# Fitting a nanobody to ThiS

An arginine stands on one strand of our target, a positive charge beside a patch of leucines and valines. The target is ThiS, a thiamine biosynthesis protein from Polyangiaceae, and the binder is a nanobody. All the structures and binding outcomes here are computational estimates, and none has been measured.

The target: MVVIELYGVARLRAGHDHVEVEASSLGEAIQALGARCPALSPHVVEGPRLSPSYLVAVNGRHLTADPDTPLAEGDVVVLLSADAGG

The starting nanobody: QVQLVESGGGLVQAGGSLKVSCAASGRSLSNYAVAWFRQAPGKEREFVSGIDRKGDPDYADSVKGRFTISRDNTKNTVSLQMDSLKPEDTAVYYCAAFLVVLPGGRPKLESSYWGQGTQVTVSS

Predicted complex (target, then binder):
Amino acid sequence: MVVIELYGVARLRAGHDHVEVEASSLGEAIQALGARCPALSPHVVEGPRLSPSYLVAVNGRHLTADPDTPLAEGDVVVLLSADAGG
Amino acid sequence: QVQLVESGGGLVQAGGSLKVSCAASGRSLSNYAVAWFRQAPGKEREFVSGIDRKGDPDYADSVKGRFTISRDNTKNTVSLQMDSLKPEDTAVYYCAAFLVVLPGGRPKLESSYWGQGTQVTVSS
Repeated sequence: MVVIELYGVARLRAGHDHVEVEASSLGEAIQALGARCPALSPHVVEGPRLSPSYLVAVNGRHLTADPDTPLAEGDVVVLLSADAGG
Repeated sequence: QVQLVESGGGLVQAGGSLKVSCAASGRSLSNYAVAWFRQAPGKEREFVSGIDRKGDPDYADSVKGRFTISRDNTKNTVSLQMDSLKPEDTAVYYCAAFLVVLPGGRPKLESSYWGQGTQVTVSS
């Protein structure tokens, strides 16, 4: 399982502080996030892709928006937003 | 409390180079992940490049091979060297700093800060 931590507009739209999904890549995690939380589409996610206004920090470190980024069991994905106002 | 100020924007011909810098005051950037975003007129703000606290970089596909991000913790700055500039790179460039902490080993976003932006214009 991968944990996706949500903040700001994404947290408010999703209604959750975090979501756990099965995924082996960022794109799979984002697609699963959108399926679990439909209110995040299309502003935050669309299919396997983050909106261009978003990126993640994987395990509190790796900054990326690349959907091909590999993920492993137990990884934590922190969703970061360019969107200041919502 | 961190204040970020971007500098180095300007007008440059296509094919040229420009370096934008993000200087912080209030706190050291050494524990922050820093990213550059850009916003062209009529478009959403988009990720350009980021650098984690250990100095490992990442780039959007549209700028890979042309842009280089670096950090200098002694000057408390993060810079983006932009080479082979194209008119499509015309935008306001913003830096952002993200403090991701690990309370009990679990990463969380604690704070984020944004600069006011610097204009980059690439003429054909």

We number sequentially along each chain, without an antibody scheme. That arginine is the target's R61, paired with the binder's D52 and D56 in CDR2. Substitutions are always in the binder, and we compare each mutant with the parent sequence, the best design so far.

## 1. D56G and P107L

D56 forms a salt bridge to the target's R61, and P107, in CDR3, rests on the target's N59, G60 and V76. This mutant comes out behind in the prediction, with no reliable pose. Glycine cannot keep the salt bridge, which may matter, but either substitution could be responsible.

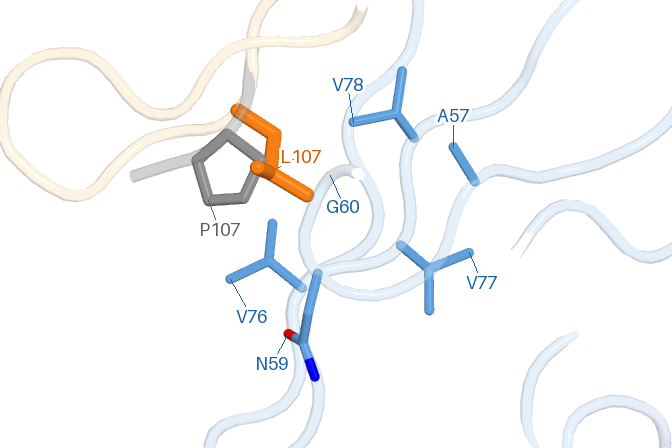
P107L near the target's N59, G60 and V76, with the old side chain gray, the new one orange and target residues blue. Each close-up shows one of several predicted models, with close polar atoms joined by dashes; the description keeps to bonds found in a majority of the models.

## 2. V100I and P107W

We stay in CDR3, where V100 lies against the target's G60 and P107 against its N59, G60 and V76. The prediction puts this pair far ahead, and it becomes the parent sequence.

I100 reaches the target's L80. W107 keeps the proline's contacts and adds a hydrogen bond to the N59 backbone, while the binder's R106 gains packing on E5 and V76. Fuller coverage of a hydrophobic surface probably helps, though the two substitutions share the credit.

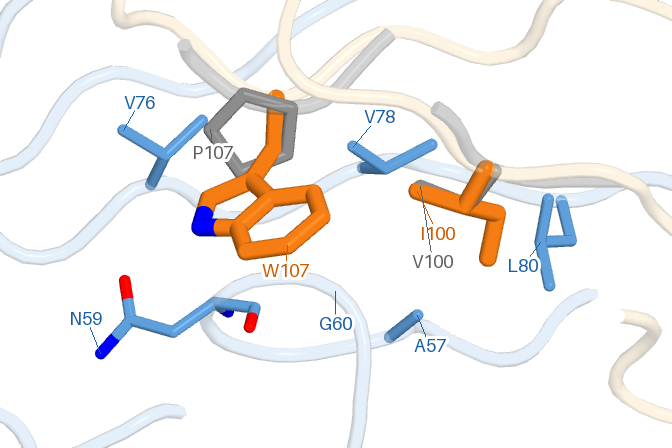
V100I and P107W with the target's N59, G60, V76 and L80.

## 3. F98N and I100F

Both original side chains lean on the target's L80. The mutant falls far behind in the prediction, and no trustworthy pose emerges. Polar asparagine is plausibly a poor partner for leucine, and a rigid ring may not fit where isoleucine does.

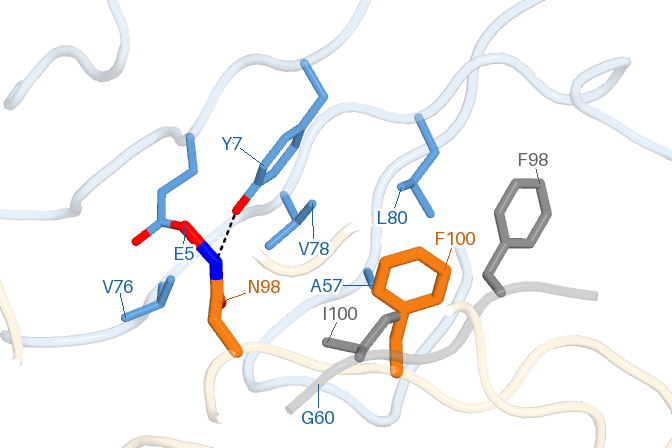
F98N and I100F around the target's V78 and L80.

## 4. D52Y, D56E and F98I

The two aspartates pair with the target's R61, and F98 covers its L80. Again the result is far behind in the prediction, without a dependable pose. Removing one charge, moving another outward and losing an aromatic ring may disturb both patches at once.

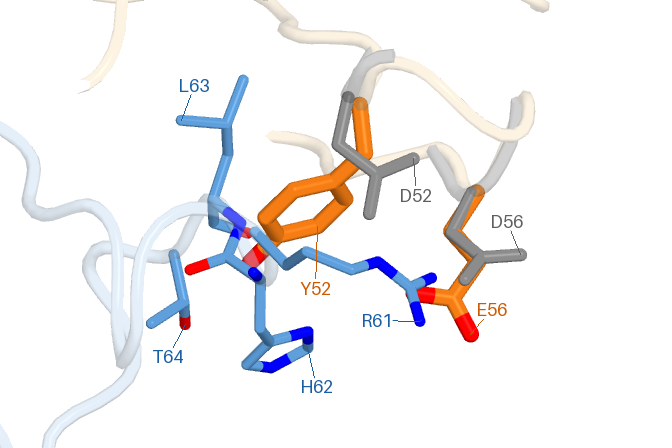
D52Y and D56E, laid onto the parent's pose, beside the target's R61 and L63.

## 5. D58M and G104D

D58 sits against the target's L63, while G104 has no lasting contact. This mutant comes out ahead in the prediction, so we carry both substitutions forward.

M58 extends across the target's L63, T64 and A65, and D104 remains out of steady contact. The binder's D52 also gains L63, and its W114 gains A84. Taking a charge away from leucine is a likely benefit, although it is not tested alone.

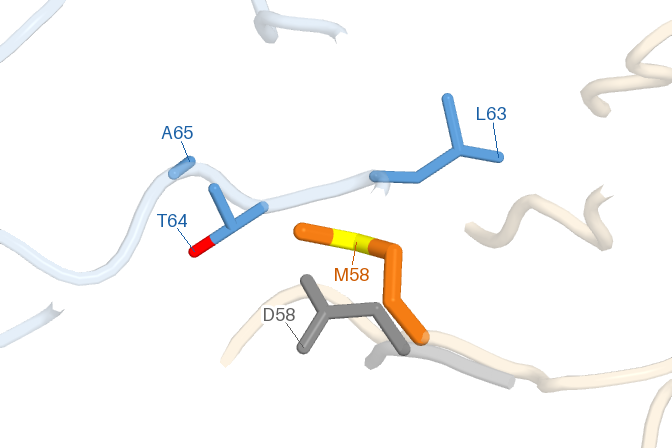
D58M alongside the target's L63, T64 and A65.

## 6. R53S, K108P and S112D

These positions only graze the target: R53 at G60, K108 at E5, Y7 and V78, and S112 at A84. The prediction leaves the mutant far behind, with its pose unresolved. Such light contacts explain little, but proline could distort CDR3 next to L109, which hydrogen-bonds to the target.

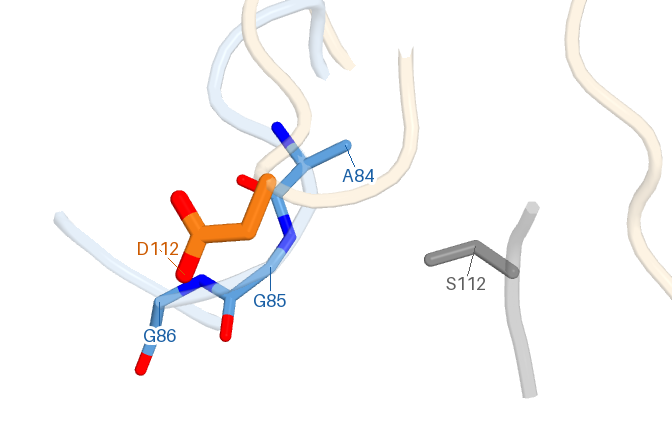
S112D, laid onto the parent's pose, near the target's A84, G85 and G86.

## 7. D52G, K108P and S112R

D52 pairs with the target's R61 and touches its L63, while K108 and S112 are peripheral. This combination lands far behind in the prediction.

The nanobody docks differently, with G52 brushing the target's A82 and D83, P108 out of steady contact, and R112 hydrogen-bonded to the L63 backbone. Losing the aspartate or bending CDR3 could each undermine the original arrangement.

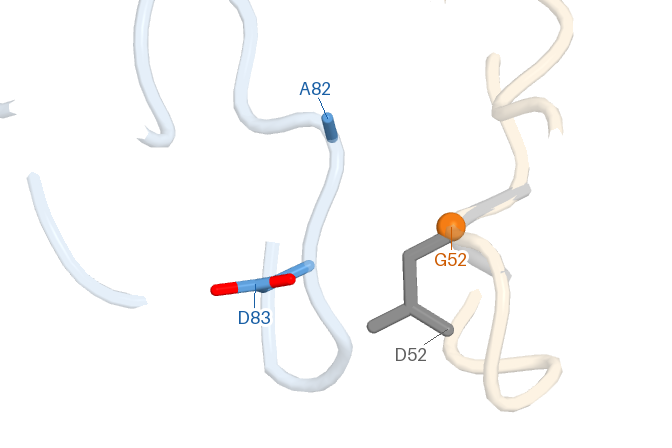
D52G near the target's A82 and D83, with the old binder laid onto the new pose.

## 8. R53H and I100Y

R53 skims the target's G60, and I100 meets its L80. In the prediction, the mutant trails far behind.

Y100 actually spreads further, over the target's A57, G60, V78 and L80, and H53 touches R61. However, the binder's K54 now lies close to R61, positive against positive, and its F37 loses S81. The larger ring may nudge the interface out of register.

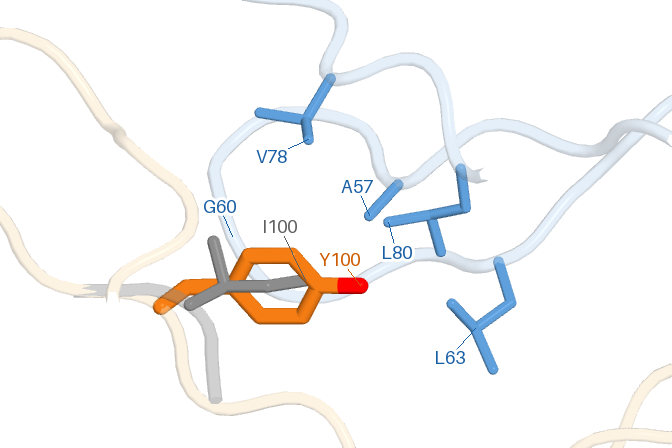
R53H's partner substitution, I100Y, among the target's A57, G60, V78 and L80.

## 9. G50S, F98Y and K108L

G50 lightly touches the target's L63, F98 covers its L80, and K108 brushes its E5, Y7 and V78. The mutant finishes far behind in the prediction.

S50 and Y98 make hydrogen bonds to the target backbone at L63 and S81, and L108 just reaches Y7. But the binder's D52 and D56 lose their salt bridges to R61, and its K54 approaches that like charge. The new bonds apparently cannot compensate.

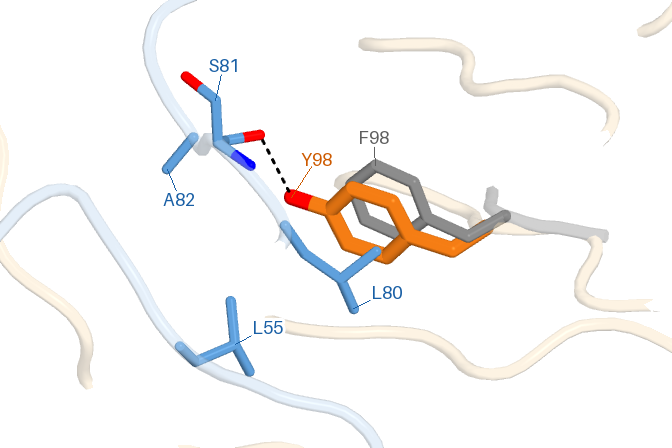
F98Y beside the target's L80 and S81.

## 10. I51T, R106K and L109E

I51 grazes the target's L63. R106 lies on its V3 and V76 and forms a salt bridge with E5. L109 nestles against its Y7 and L80, with a backbone hydrogen bond to Y7.

The prediction places this mutant far behind and offers no convincing pose. Lysine keeps the positive charge, so the stronger suspect is glutamate, costly to bury among hydrophobic neighbors.

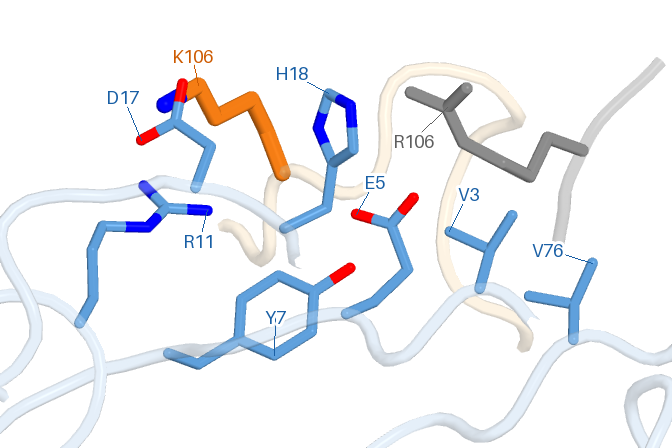
R106K, laid onto the parent's pose, near the target's V3, E5 and V76.

## 11. G50I and I51L

Both positions make only faint contact with the target's L63. Together, the substitutions come out far behind in the prediction.

I50 now presses on the target's L55 and L63, while L51 stays marginal. The binder's A33 loses L63, its D52 loses R61, and its K54 nears that arginine. Bulk in place of glycine may wedge these neighbors out of position.

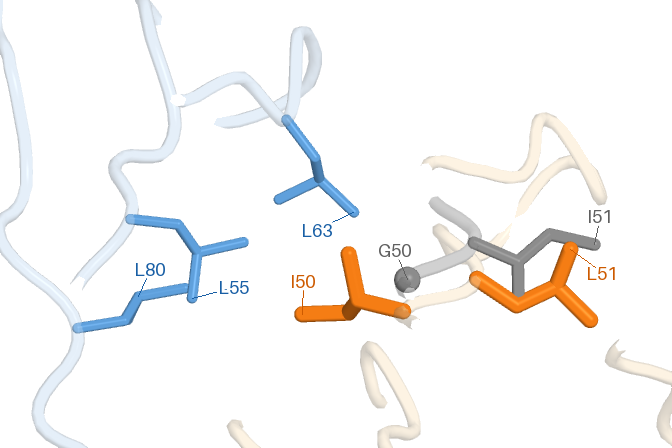
G50I and I51L by the target's L55 and L63.

## 12. D52N and L109E

D52 holds the target's R61, and L109 sits against its Y7 and L80. This pair ends up far behind in the prediction.

The pose changes, putting N52 on the target's D83 and hydrogen-bonding E109 to its H62. Neutralizing a salt bridge partner while charging a hydrophobic contact probably weakens both ends of the site.

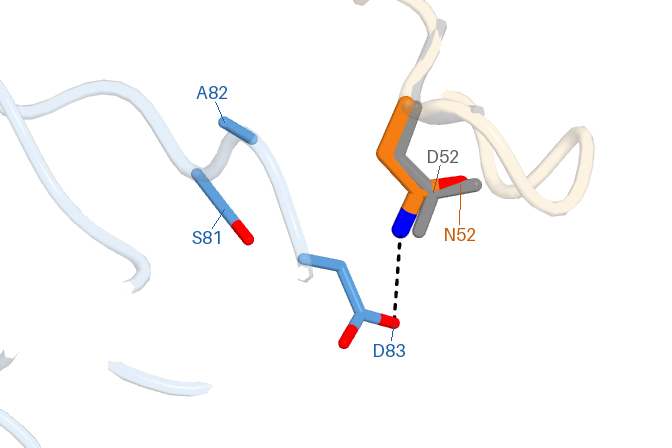
D52N near the target's D83, with the old binder laid onto the new pose.

## 13. R53G, R106Y and L109I

R53 brushes the target's G60, R106 pairs with its E5, and L109 touches its Y7 and L80. The predicted result is far behind the parent sequence.

G53 has no steady partner. I109 keeps the leucine's contacts and adds V78, while Y106 touches V3 and E5 without a salt bridge. The binder's D52 and D56 also lose their bridges to R61, and its I100 leaves L80. Lost charge pairing is a likely cost.

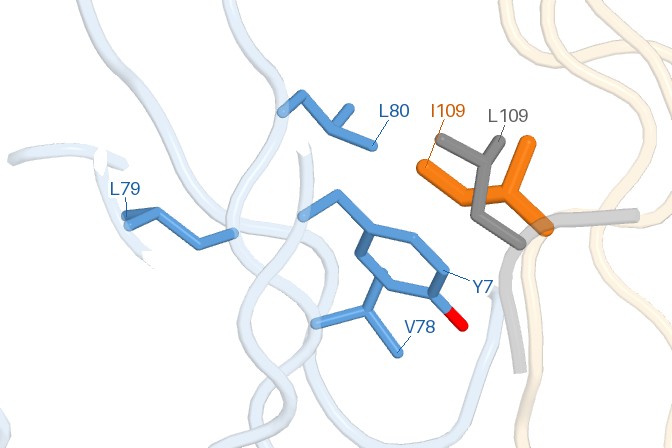
L109I among the target's Y7, V78 and L80.

## 14. Y32F, M58A and S112D

Y32 has no lasting target contact, M58 spans the target's L63, T64 and A65, and S112 grazes its A84. The mutant moves ahead in the prediction and becomes the parent sequence.

A58 keeps only L63, neither F32 nor D112 makes steady contact, and the binder's W114 loses A84. The contacts do not explain the gain. They do suggest that methionine's reach is dispensable, and S112D now looks an unlikely sole culprit in mutant 6.

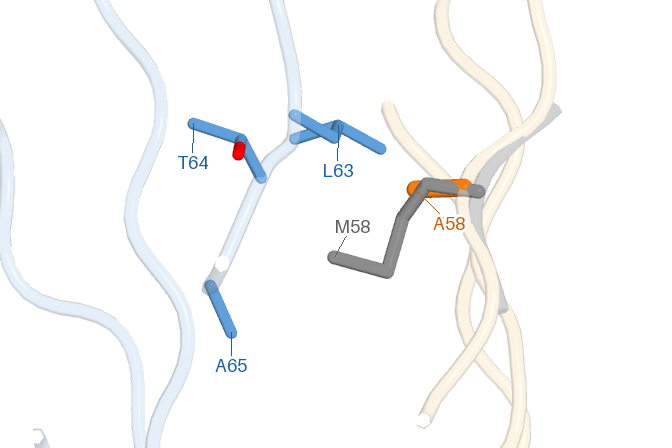
M58A beside the target's L63, T64 and A65.

## 15. A33L, K54R and A58G

Both alanines touch the target's L63, and K54 lies along its R61. This mutant drops far behind in the prediction.

L33 reaches both R61 and L63, G58 scarcely meets L63, and R54 sits close to R61's like charge. The binder's D52 loses L63, though its I100 gains V78. Crowding, repulsion and thinner packing could all contribute.

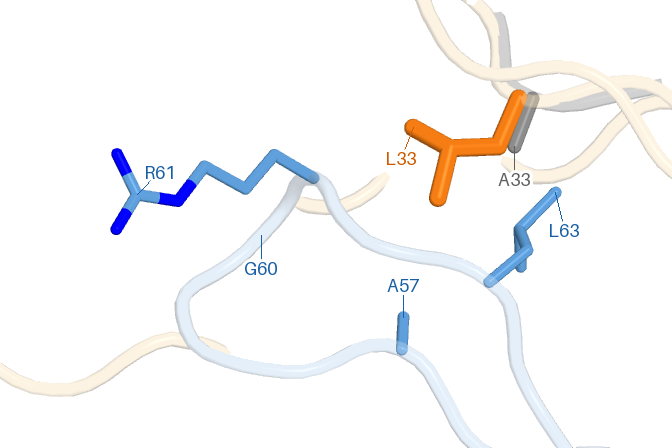
A33L next to the target's R61 and L63.

## 16. F98M and L109V

F98 and L109 both contact the target's L80, and L109 also meets its Y7. The prediction has the mutant far behind, with no credible pose. Both replacements are hydrophobic, so shape and reach probably matter here too.

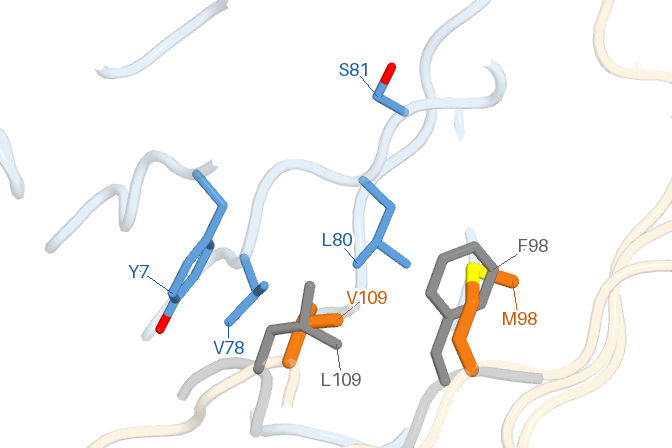
F98M and L109V around the target's Y7, V78 and L80.

## The resulting design

Mutant 14 is the best overall, far ahead of the start in the prediction and with a confidently modelled interface. It carries Y32F, D58A, V100I, G104D, P107W and S112D.

Its sequence: QVQLVESGGGLVQAGGSLKVSCAASGRSLSNFAVAWFRQAPGKEREFVSGIDRKGDPAYADSVKGRFTISRDNTKNTVSLQMDSLKPEDTAVYYCAAFLIVLPDGRWKLESDYWGQGTQVTVSS

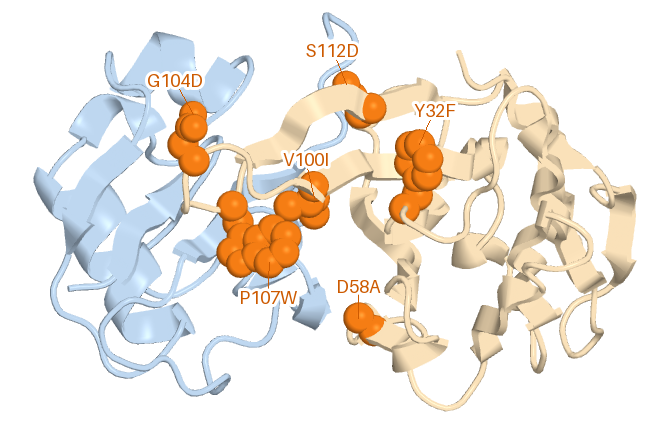
The final complex, target pale blue and binder pale orange, with side chains that differ from the start as orange spheres.

So what does ThiS want? The predictions favor a fitted hydrophobic CDR3: F98 and I100 on the target's L80, L109 between its Y7 and L80, and W107 over its N59, G60 and V76. They also favor complementary charges, with D52 and D56 facing the target's R61 and R106 facing its E5.

Around the target's L63, the preferred design has small residues, A33, G50 and A58, although methionine also serves at 58. The framework's F37, R45, E46, F47 and W114 complete the interface, but no substitution tests them.

The predictions argue against charge at binder position 109, rings at 100, proline at 108, replacing F98 or D52, and pushing positive charge toward the target's R61. Every mutant combines substitutions, so these lessons are inferences. Still, extra contacts repeatedly fail to pay off when the existing salt bridges are lost.